The target is a bacterial Rieske 2Fe-2S domain-containing protein: MGKSRENKRKPPREGRTITVGRAESVPVGRGATVKMKDGSEIALFNVGGQFHAIENFCPHKGYPIADSRLYGNIVECEHHGWRFDVRNGECYTKAGCSLERFDVAIEDGWIRITI

The starting binder is a nanobody, numbered sequentially along its chain: QVQLVESGGGLVQAGGSLKVSCAASGRTFSDLAMAWFRQAPGKEREFVSGIEWDGDTFYADSVKGRFTISRDNTKNTVSLQMDSLKPEDTAVYYCAAQPPPYLSGYSSGGYDYWGQGTQVTVSS

Modelled complex:
């Protein structure tokens, strides 16, 4: 297993909304990585025009998941096949390994995430 | 705020090489994602290449293998080495920047800061 990214796994909760880019930049059925100033990341997914955001960190070995294959609401880590529901971060592969989700809104074509 | 100034444009024959550079001032350069865009007459501006604060690079399919983006955080510059140039590479080349947070690997939208451009002309 590669080295863990746990101290930069996700942005700290601050109760604030950030703007990360244009909704049109993420095609339907695809994900994108949000890169934060502190080195943490959020995985953002466009599912049928609805955006969902979860940690960009597969708990198995810390691999990013934002570019992984998306089947409806389920993202599957391409390295070891761990599966997560992007709407809520639930891990279907192993109990207790769920990912934190973040609220996402689209305002005037801009993606806003609450962290 | 960030100010961006491009340089290095010019006239070059097809098959030749040219390097364009972009100097950034005003904000900490090392936390910016930087990109080059280009616009030919009568066409929409298009992404050419990008380099993120952590060094990850991205290229449009039309330039991949021919263009190389690099950054120098000590001089606050981003450069685009353009090899094997073709007449269709003729355009005004714009430097652009966005601070984090940003969408990695995607080229459209979100760039807050733009230079005035430098002309690159590739003759047959």
């Amino acid at each position: 297993m590669g080295k863990s990214r746990e101290n930069k796994r996700k942005p700290p909760r601050e109760g604030r909304t950030i703007t990360v880019g244009r909704a049109e930049s993420v095609p339907v059925g695809r994900g994108a990585t949000v890169k934060m100033k502190d080195g943490s990341e959020i995985a953002l997914f466009n599912v049928g025009g609805q955006f969902h955001a979860i940690e960009n960190f597969c708990p198995h070995k810390g691999y990013p998941i934002a570019d992984s294959r998306l089947y409806g609401n389920i993202v599957e880590c391409e390295h070891h096949g761990w599966r997560f529901d992007v709407r809520n971060g639930e891990c279907y592969t192993k109990a207790g390994c769920s990912l934190e989700r973040f609220d996402v809104a689209i305002e005037d074509g801009w993606i806003r995430i609450t962290i | 705020q960030v100010q961006l100034v491009e340089s290095g444009g010019g006239l070059v024959q097809a098959g030749g090489s040219l390097k364009v550079s972009c100097a950034a001032s005003g904000r900490t350069f090392s936390d910016l994602a930087m990109a080059w865009f280009r616009q030919a007459p009568g066409k929409e501006r298009e992404f050419v290449s990008g380099i993120e604060w952590d060094g990850d690079t991205f290229y449009a399919d039309s330039v991949k293998g021919r263009f190389t983006i690099s950054r120098d955080n000590t001089k606050n510059t981003v450069s685009l080495q353009m090899d094997s140039l073709k007449p269709e590479d003729t355009a005004v080349y714009y430097c652009a920047a966005q601070p984090p947070p940003y969408l990695s690997g995607y080229s459209s939208g979100g760039y807050d800061y733009w230079g005035q451009g430098t002309q690159v002309t590739v003759s047959s």

All structures and binding effects described here are computed predictions, not measurements.

## Trial 1: Asp54Val and Phe58Tyr

Both changes fall in the binder's CDR2, where Asp54 forms a salt bridge with the target's Lys35 and Phe58 makes no steady contact. This variant is predicted to bind far less tightly than the starting design. It has no reliable placement on the target. The starting pose may depend on Asp54's charge, though the paired changes leave that uncertain.

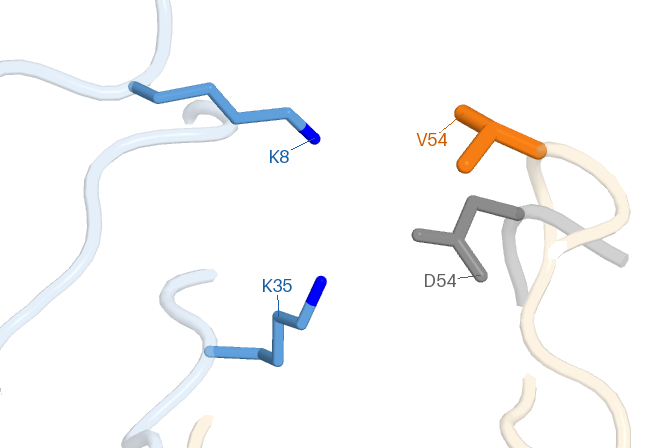
Asp54Val near target Lys8 and Lys35, with the old side chain gray, the new one orange and target residues blue. Dashes in these pictures mark polar contacts in a single prediction; the text counts only contacts that most of the models share.

## Trial 2: Phe58Tyr and Pro100Tyr

Phe58Tyr returns alongside a change to CDR3's Pro100, which rests against target Lys37. Predicted affinity improves, and this becomes the incumbent, the best design so far.

Tyr58 donates or accepts a hydrogen bond at target Lys35, while Tyr100 lies against Met36 and Lys37. The pose shifts, bringing binder Ser30 and Trp53 to Lys37. Binder Asp54 and Asp56 leave Lys35 and pair with Arg5, with Asp54 also reaching Lys8. The larger ring at 100 plausibly covers more surface, but the credit is shared.

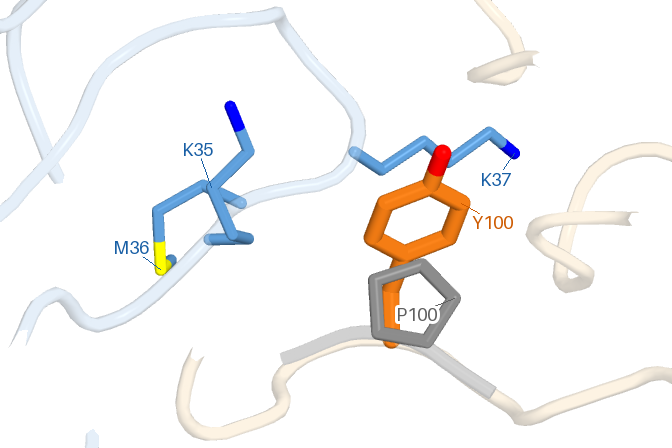
Pro100Tyr beside target Lys35, Met36 and Lys37.

## Trial 3: Asp31Arg

Asp31, in CDR1, forms a salt bridge with target Lys37. With arginine there, the complex is expected to be less stable. Arg31 finds no steady partner, and binder Ser30 and Trp53 also lose Lys37. A positive charge beside this lysine probably repels it.

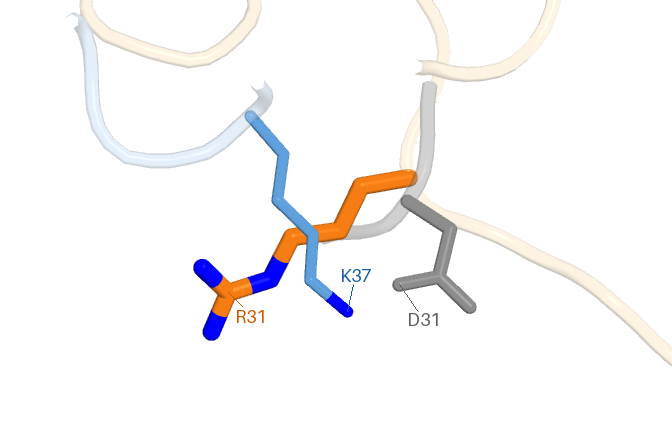
Asp31Arg near target Lys37.

## Trial 4: Asp54Glu

This change lengthens the acid that pairs with target Arg5 and Lys8. The modelled interaction keeps about the same strength, and the incumbent stays. Glu54 gives up the salt bridges and lies against target Asp38 and Gly39, suggesting that those charge pairs are replaceable in this pose.

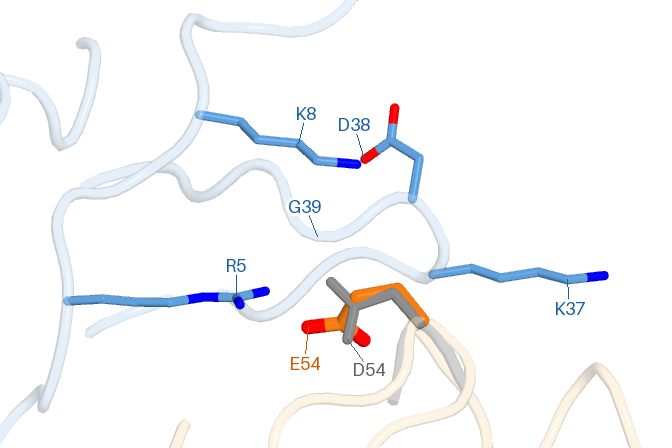
Asp54Glu among target Arg5, Lys8, Lys37, Asp38 and Gly39.

## Trial 5: Tyr102Met

In CDR3, Tyr102 makes a backbone-to-backbone hydrogen bond with target Lys35 and also leans on that residue. Should methionine replace it, the target is predicted to be held far more weakly. No dependable pose emerges. Methionine offers the same backbone groups, so the loss likely reflects the ring, whose flat face suits a lysine's long carbon chain.

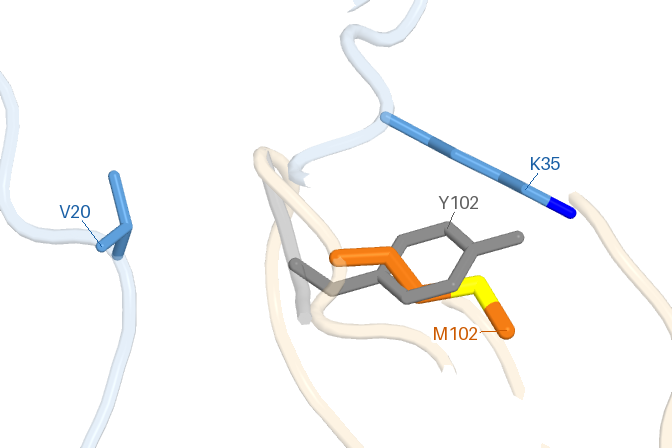
Tyr102Met near target Val20 and Lys35.

## Trial 6: Tyr100Phe and Ser104Ala

Tyr100 covers target Met36 and Lys37, while binder Ser104 touches Thr33 and Lys35 and bonds backbone to backbone with Thr33. The variant is computed to bind far less tightly than the incumbent, and its position on the target is unresolved. Each change removes a hydroxyl, and either or both could matter.

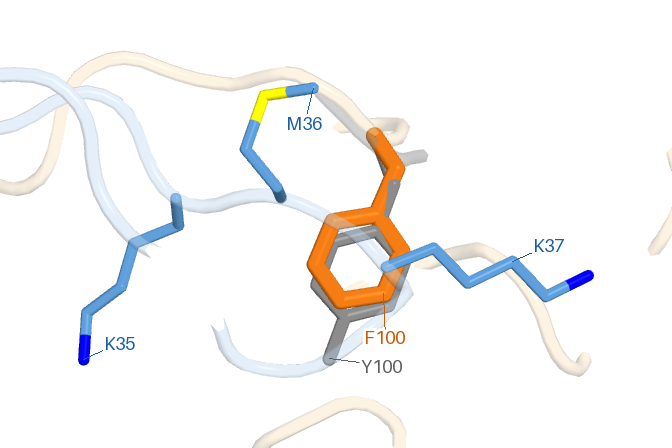
Tyr100Phe beside target Lys35, Met36 and Lys37.

## Trial 7: Asp54Glu and Tyr100Leu

Here the changes alter Asp54, the partner of target Arg5 and Lys8, and Tyr100, on Met36 and Lys37. Predicted affinity is severely compromised.

Glu54 now pairs with target Lys3 and Lys35 but sits near the like-charged Glu41. Leu100 touches Lys35 through Lys37, yet binder Ser30 and Trp53 lose Lys37. Since Asp54Glu alone is neutral, leucine is the likelier cause, perhaps because it cannot support the pose as tyrosine does.

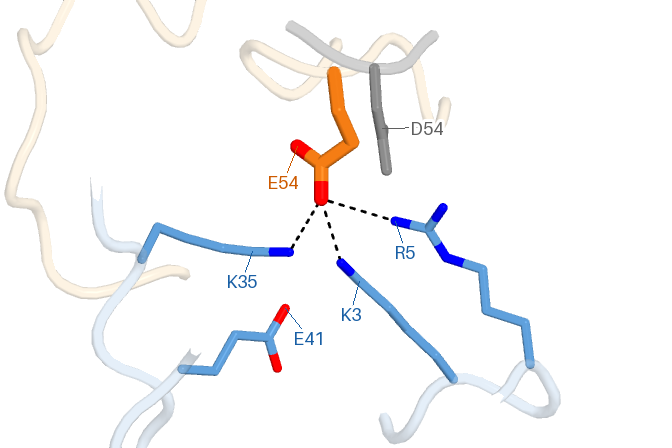
Asp54Glu with target Lys3, Arg5, Lys35 and Glu41, the old binder laid onto the new pose.

## Trial 8: Trp53Glu and Tyr102Val

Two aromatic residues change: CDR2's Trp53, against target Lys37, and Tyr102, against Lys35. The modelled complex is much less stable, with no trustworthy binding geometry. The result fits a need for the ring at 102, although it leaves the tryptophan's own contribution unknown.

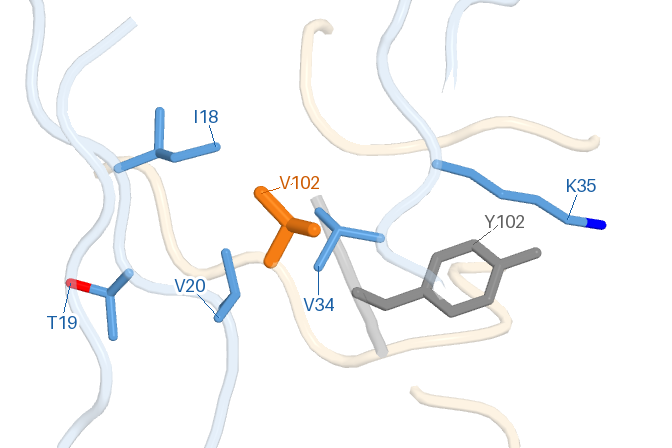
Tyr102Val near target Ile18, Thr19, Val20, Val34 and Lys35.

## Trial 9: Tyr58Phe and Tyr102Arg

Both tyrosines engage target Lys35, Tyr58 by a hydrogen bond and Tyr102 by its backbone and close contact. The predicted interaction loses strength against the incumbent.

Phe58 makes no steady contact, and Arg102 keeps only the backbone bond. Binder Glu52, Asp56 and Tyr100 move onto Lys35, while Ser30 loses Lys37 and Pro101 loses Val20. Arginine may preserve the backbone pairing without replacing the ring, though the lost hydroxyl at 58 could also contribute.

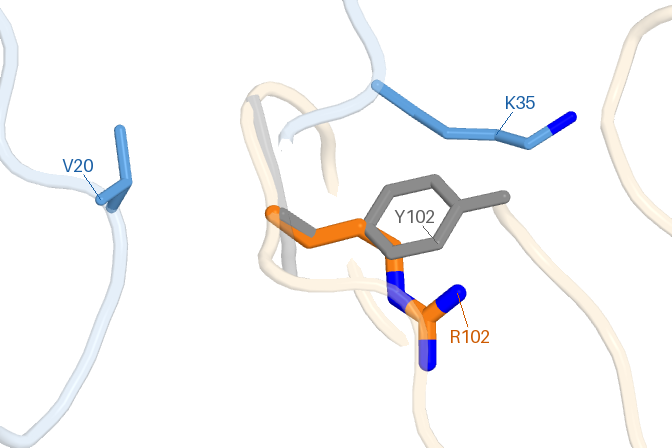
Tyr102Arg near target Val20 and Lys35.

## Trial 10: Ser30Gly and Asp54Val

CDR1's Ser30 hydrogen-bonds to target Lys37, and Asp54 pairs with Arg5 and Lys8. With both changes, the target is expected to be held more tightly, making this the new incumbent.

Gly30 bonds to Lys37 through its backbone, and Val54 nestles against Asp38 and Gly39. Glycine's flexibility may ease the approach, and valine can cover that loop without bringing an acid next to Asp38, but neither is tested alone. Asp54Val also appears in trial 1, so its effect may depend on the pose.

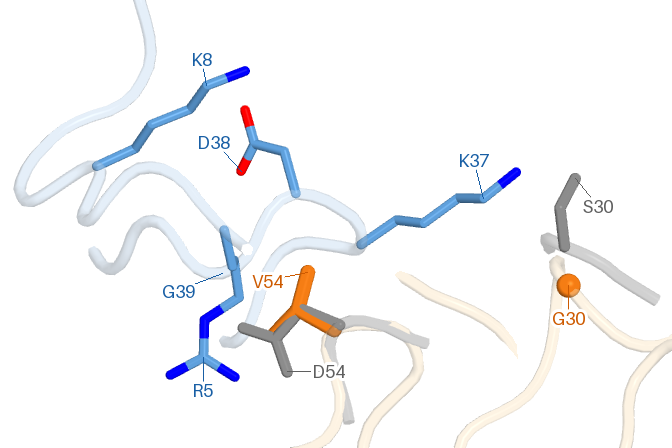
Asp54Val and Ser30Gly with target Arg5, Lys8, Lys37, Asp38 and Gly39.

## Trial 11: Asp31Thr and Tyr58Thr

These changes replace Asp31, salt-bridged to target Lys37, and Tyr58, hydrogen-bonded to Lys35. The variant is predicted to bind about as tightly as the incumbent, which stays. Thr31 still touches Lys37, Thr58 loses contact, and binder Tyr100 extends onto Lys35. Neither polar link seems essential, so the cost of Arg31 probably comes from its charge or bulk.

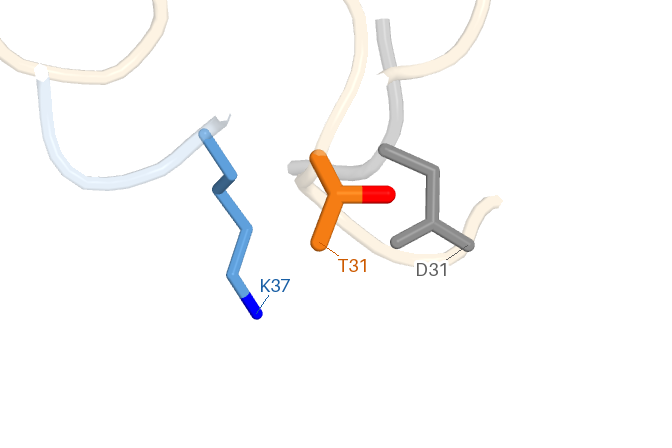
Asp31Thr beside target Lys37.

## Trial 12: Gln98Arg

Gln98, in CDR3, has no steady contact with the target. Computed affinity improves with arginine, and the change is carried forward.

Arg98 makes no steady contact either. Further along the loop, Ser104 releases target Lys35 and settles on Thr33, adding a hydrogen bond to its backbone. Arginine may help shape CDR3, but the contacts offer no direct explanation.

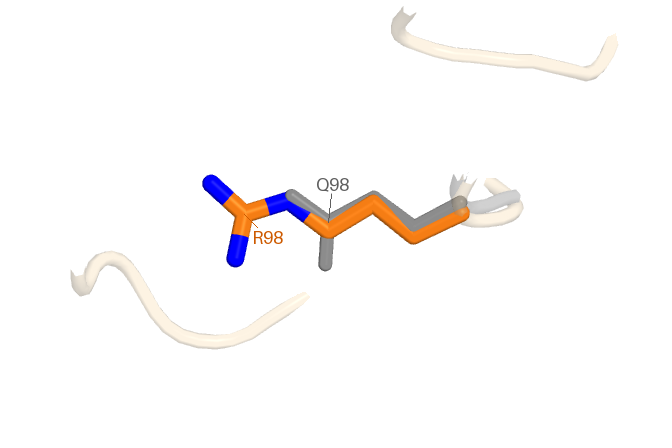
Gln98Arg, with no target residue close enough to be drawn.

## Trial 13: Tyr100Asn

A small polar side chain replaces the ring lying on target Met36 and Lys37. The complex is expected to be far less stable, and the binder cannot be placed with confidence. This single change suggests that polarity alone is no substitute for tyrosine's broad surface.

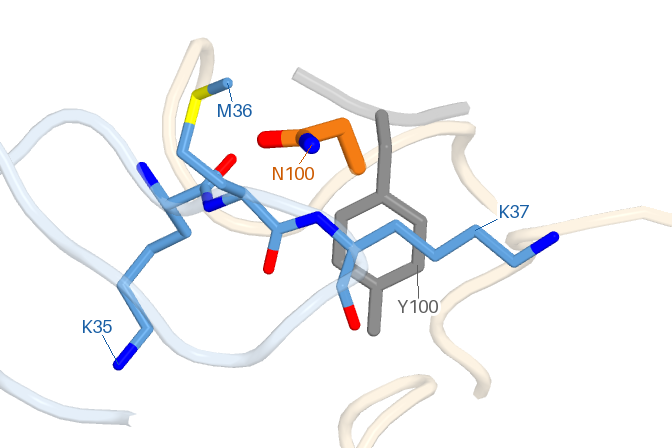
Tyr100Asn with target Lys35, Met36 and Lys37, the variant laid onto the earlier design's pose.

## Trial 14: Val54Thr and Asp56His

In CDR2, Val54 rests on target Asp38 and Gly39, while Asp56 only grazes Asn7 and Lys8. The modelled interaction loses strength.

Thr54 keeps Asp38 but loses Gly39, and His56 has no steady partner. New contacts from binder Glu52 and Ser104 to Lys35 do not make up the difference. A poorer fit at 54 or the loss of negative charge near a basic patch could be responsible.

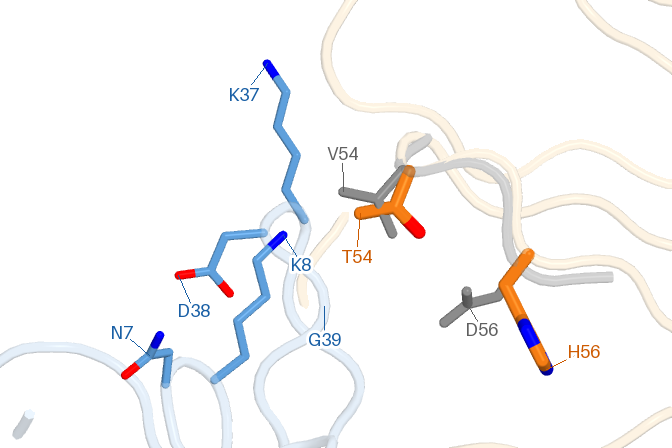
Val54Thr and Asp56His with target Asn7, Lys8, Lys37, Asp38 and Gly39.

## Trial 15: Tyr100Phe and Ser104Tyr

Tyr100 lies on target Met36 and Lys37, and Ser104 hydrogen-bonds to Thr33 through both backbone and side chain. With these changes, the target is predicted to be held far more weakly.

Phe100 touches Lys35 through Lys37. Tyr104 keeps the backbone pairing and touches Thr33 and Lys35, but serine's side-chain bond is gone. That loss may matter, though Phe100 is shared with trial 6 and could underlie both results.

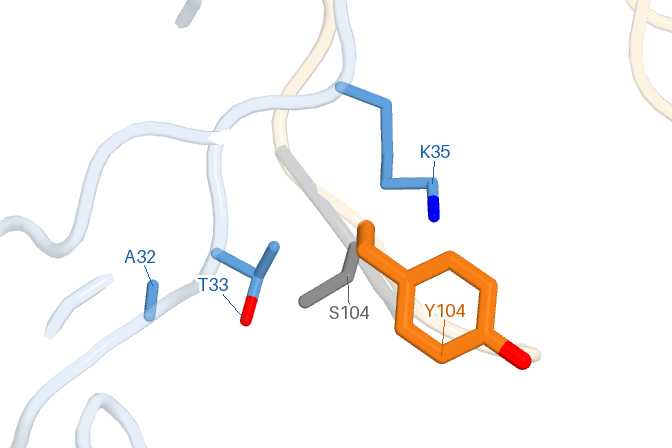
Ser104Tyr beside target Ala32, Thr33 and Lys35.

## Trial 16: Gly30Leu and Ser104Pro

Both original residues make backbone hydrogen bonds, Gly30 to target Lys37 and Ser104 to Thr33. This variant is computed to bind far less tightly than the incumbent.

Leu30 loses contact, while Pro104 touches Thr33 and Lys35 without hydrogen-bonding. Proline has neither a backbone NH nor a hydroxyl, which likely makes it a poor partner for this strand, although leucine may share the blame.

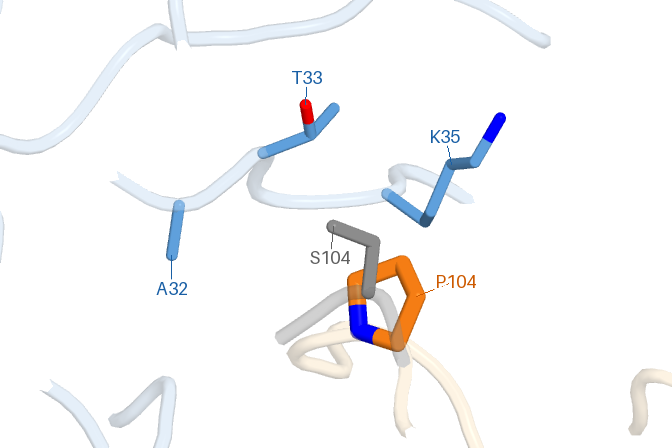
Ser104Pro beside target Ala32, Thr33 and Lys35.

## Trial 17: Gly30Pro and Tyr58His

Gly30 hydrogen-bonds to target Lys37, and Tyr58 to Lys35. Predicted affinity is essentially unaltered, and the incumbent stays. Pro30 has no steady contact, His58 only brushes Lys35, and binder Tyr100 again spreads onto that lysine. Both bonds appear dispensable, which points toward Pro104 as the larger problem in trial 16.

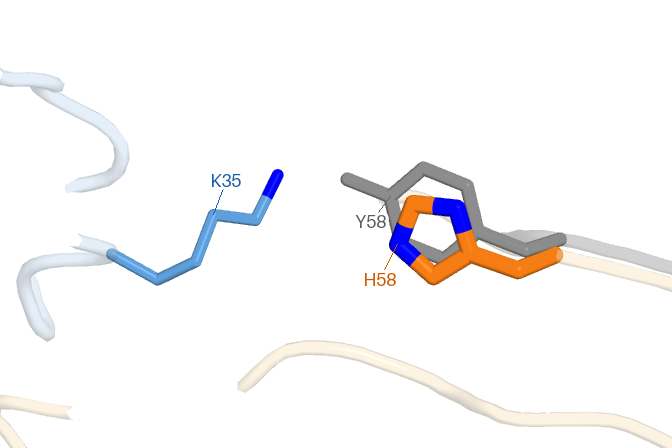
Tyr58His beside target Lys35.

## What this target wants

The best design comes from trial 12 and carries Ser30Gly, Asp54Val, Phe58Tyr, Gln98Arg and Pro100Tyr. Its interface is modelled with confidence, and it is predicted to bind far more tightly than the start.

Its sequence is: QVQLVESGGGLVQAGGSLKVSCAASGRTFGDLAMAWFRQAPGKEREFVSGIEWVGDTYYADSVKGRFTISRDNTKNTVSLQMDSLKPEDTAVYYCAARPYPYLSGYSSGGYDYWGQGTQVTVSS

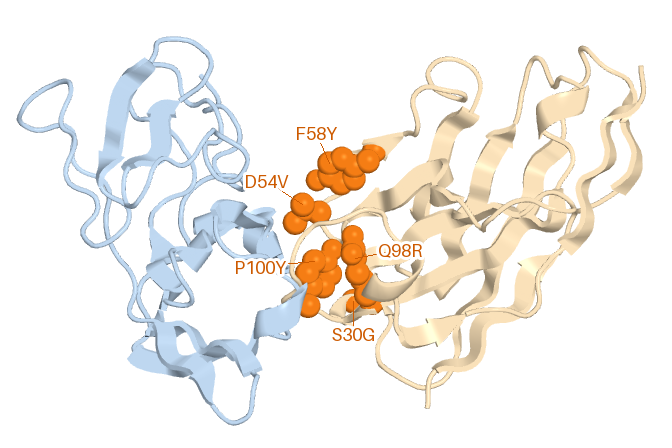
The final complex, with the target pale blue, the binder pale orange and side chains that differ from the start as orange spheres.

The predictions favor a CDR3 that pairs with the target's backbone at Thr33 and Lys35 and lays tyrosines along Lys35 through Lys37. Binder Tyr100 and Tyr102 have the strongest support, since replacing either alone causes a large predicted loss. Small, hydrogen-bonding Ser104 is also favored, though it is never changed alone. Binder Pro101 and Leu103 cover target Ile18, Val20 and Gly21, but go untested, and Arg98 seems to help indirectly.

The edges are more forgiving. Compact Val54 suits the target's Asp38 and Gly39 in this pose, and Trp53 and Asp56 are reasonable to keep. Binder positions 30, 31 and 58 can give up their polar bonds in the combinations tried. The predictions argue against a positive charge facing Lys37, against trading away either tyrosine at 100 or 102, and against proline where the binder pairs with Thr33.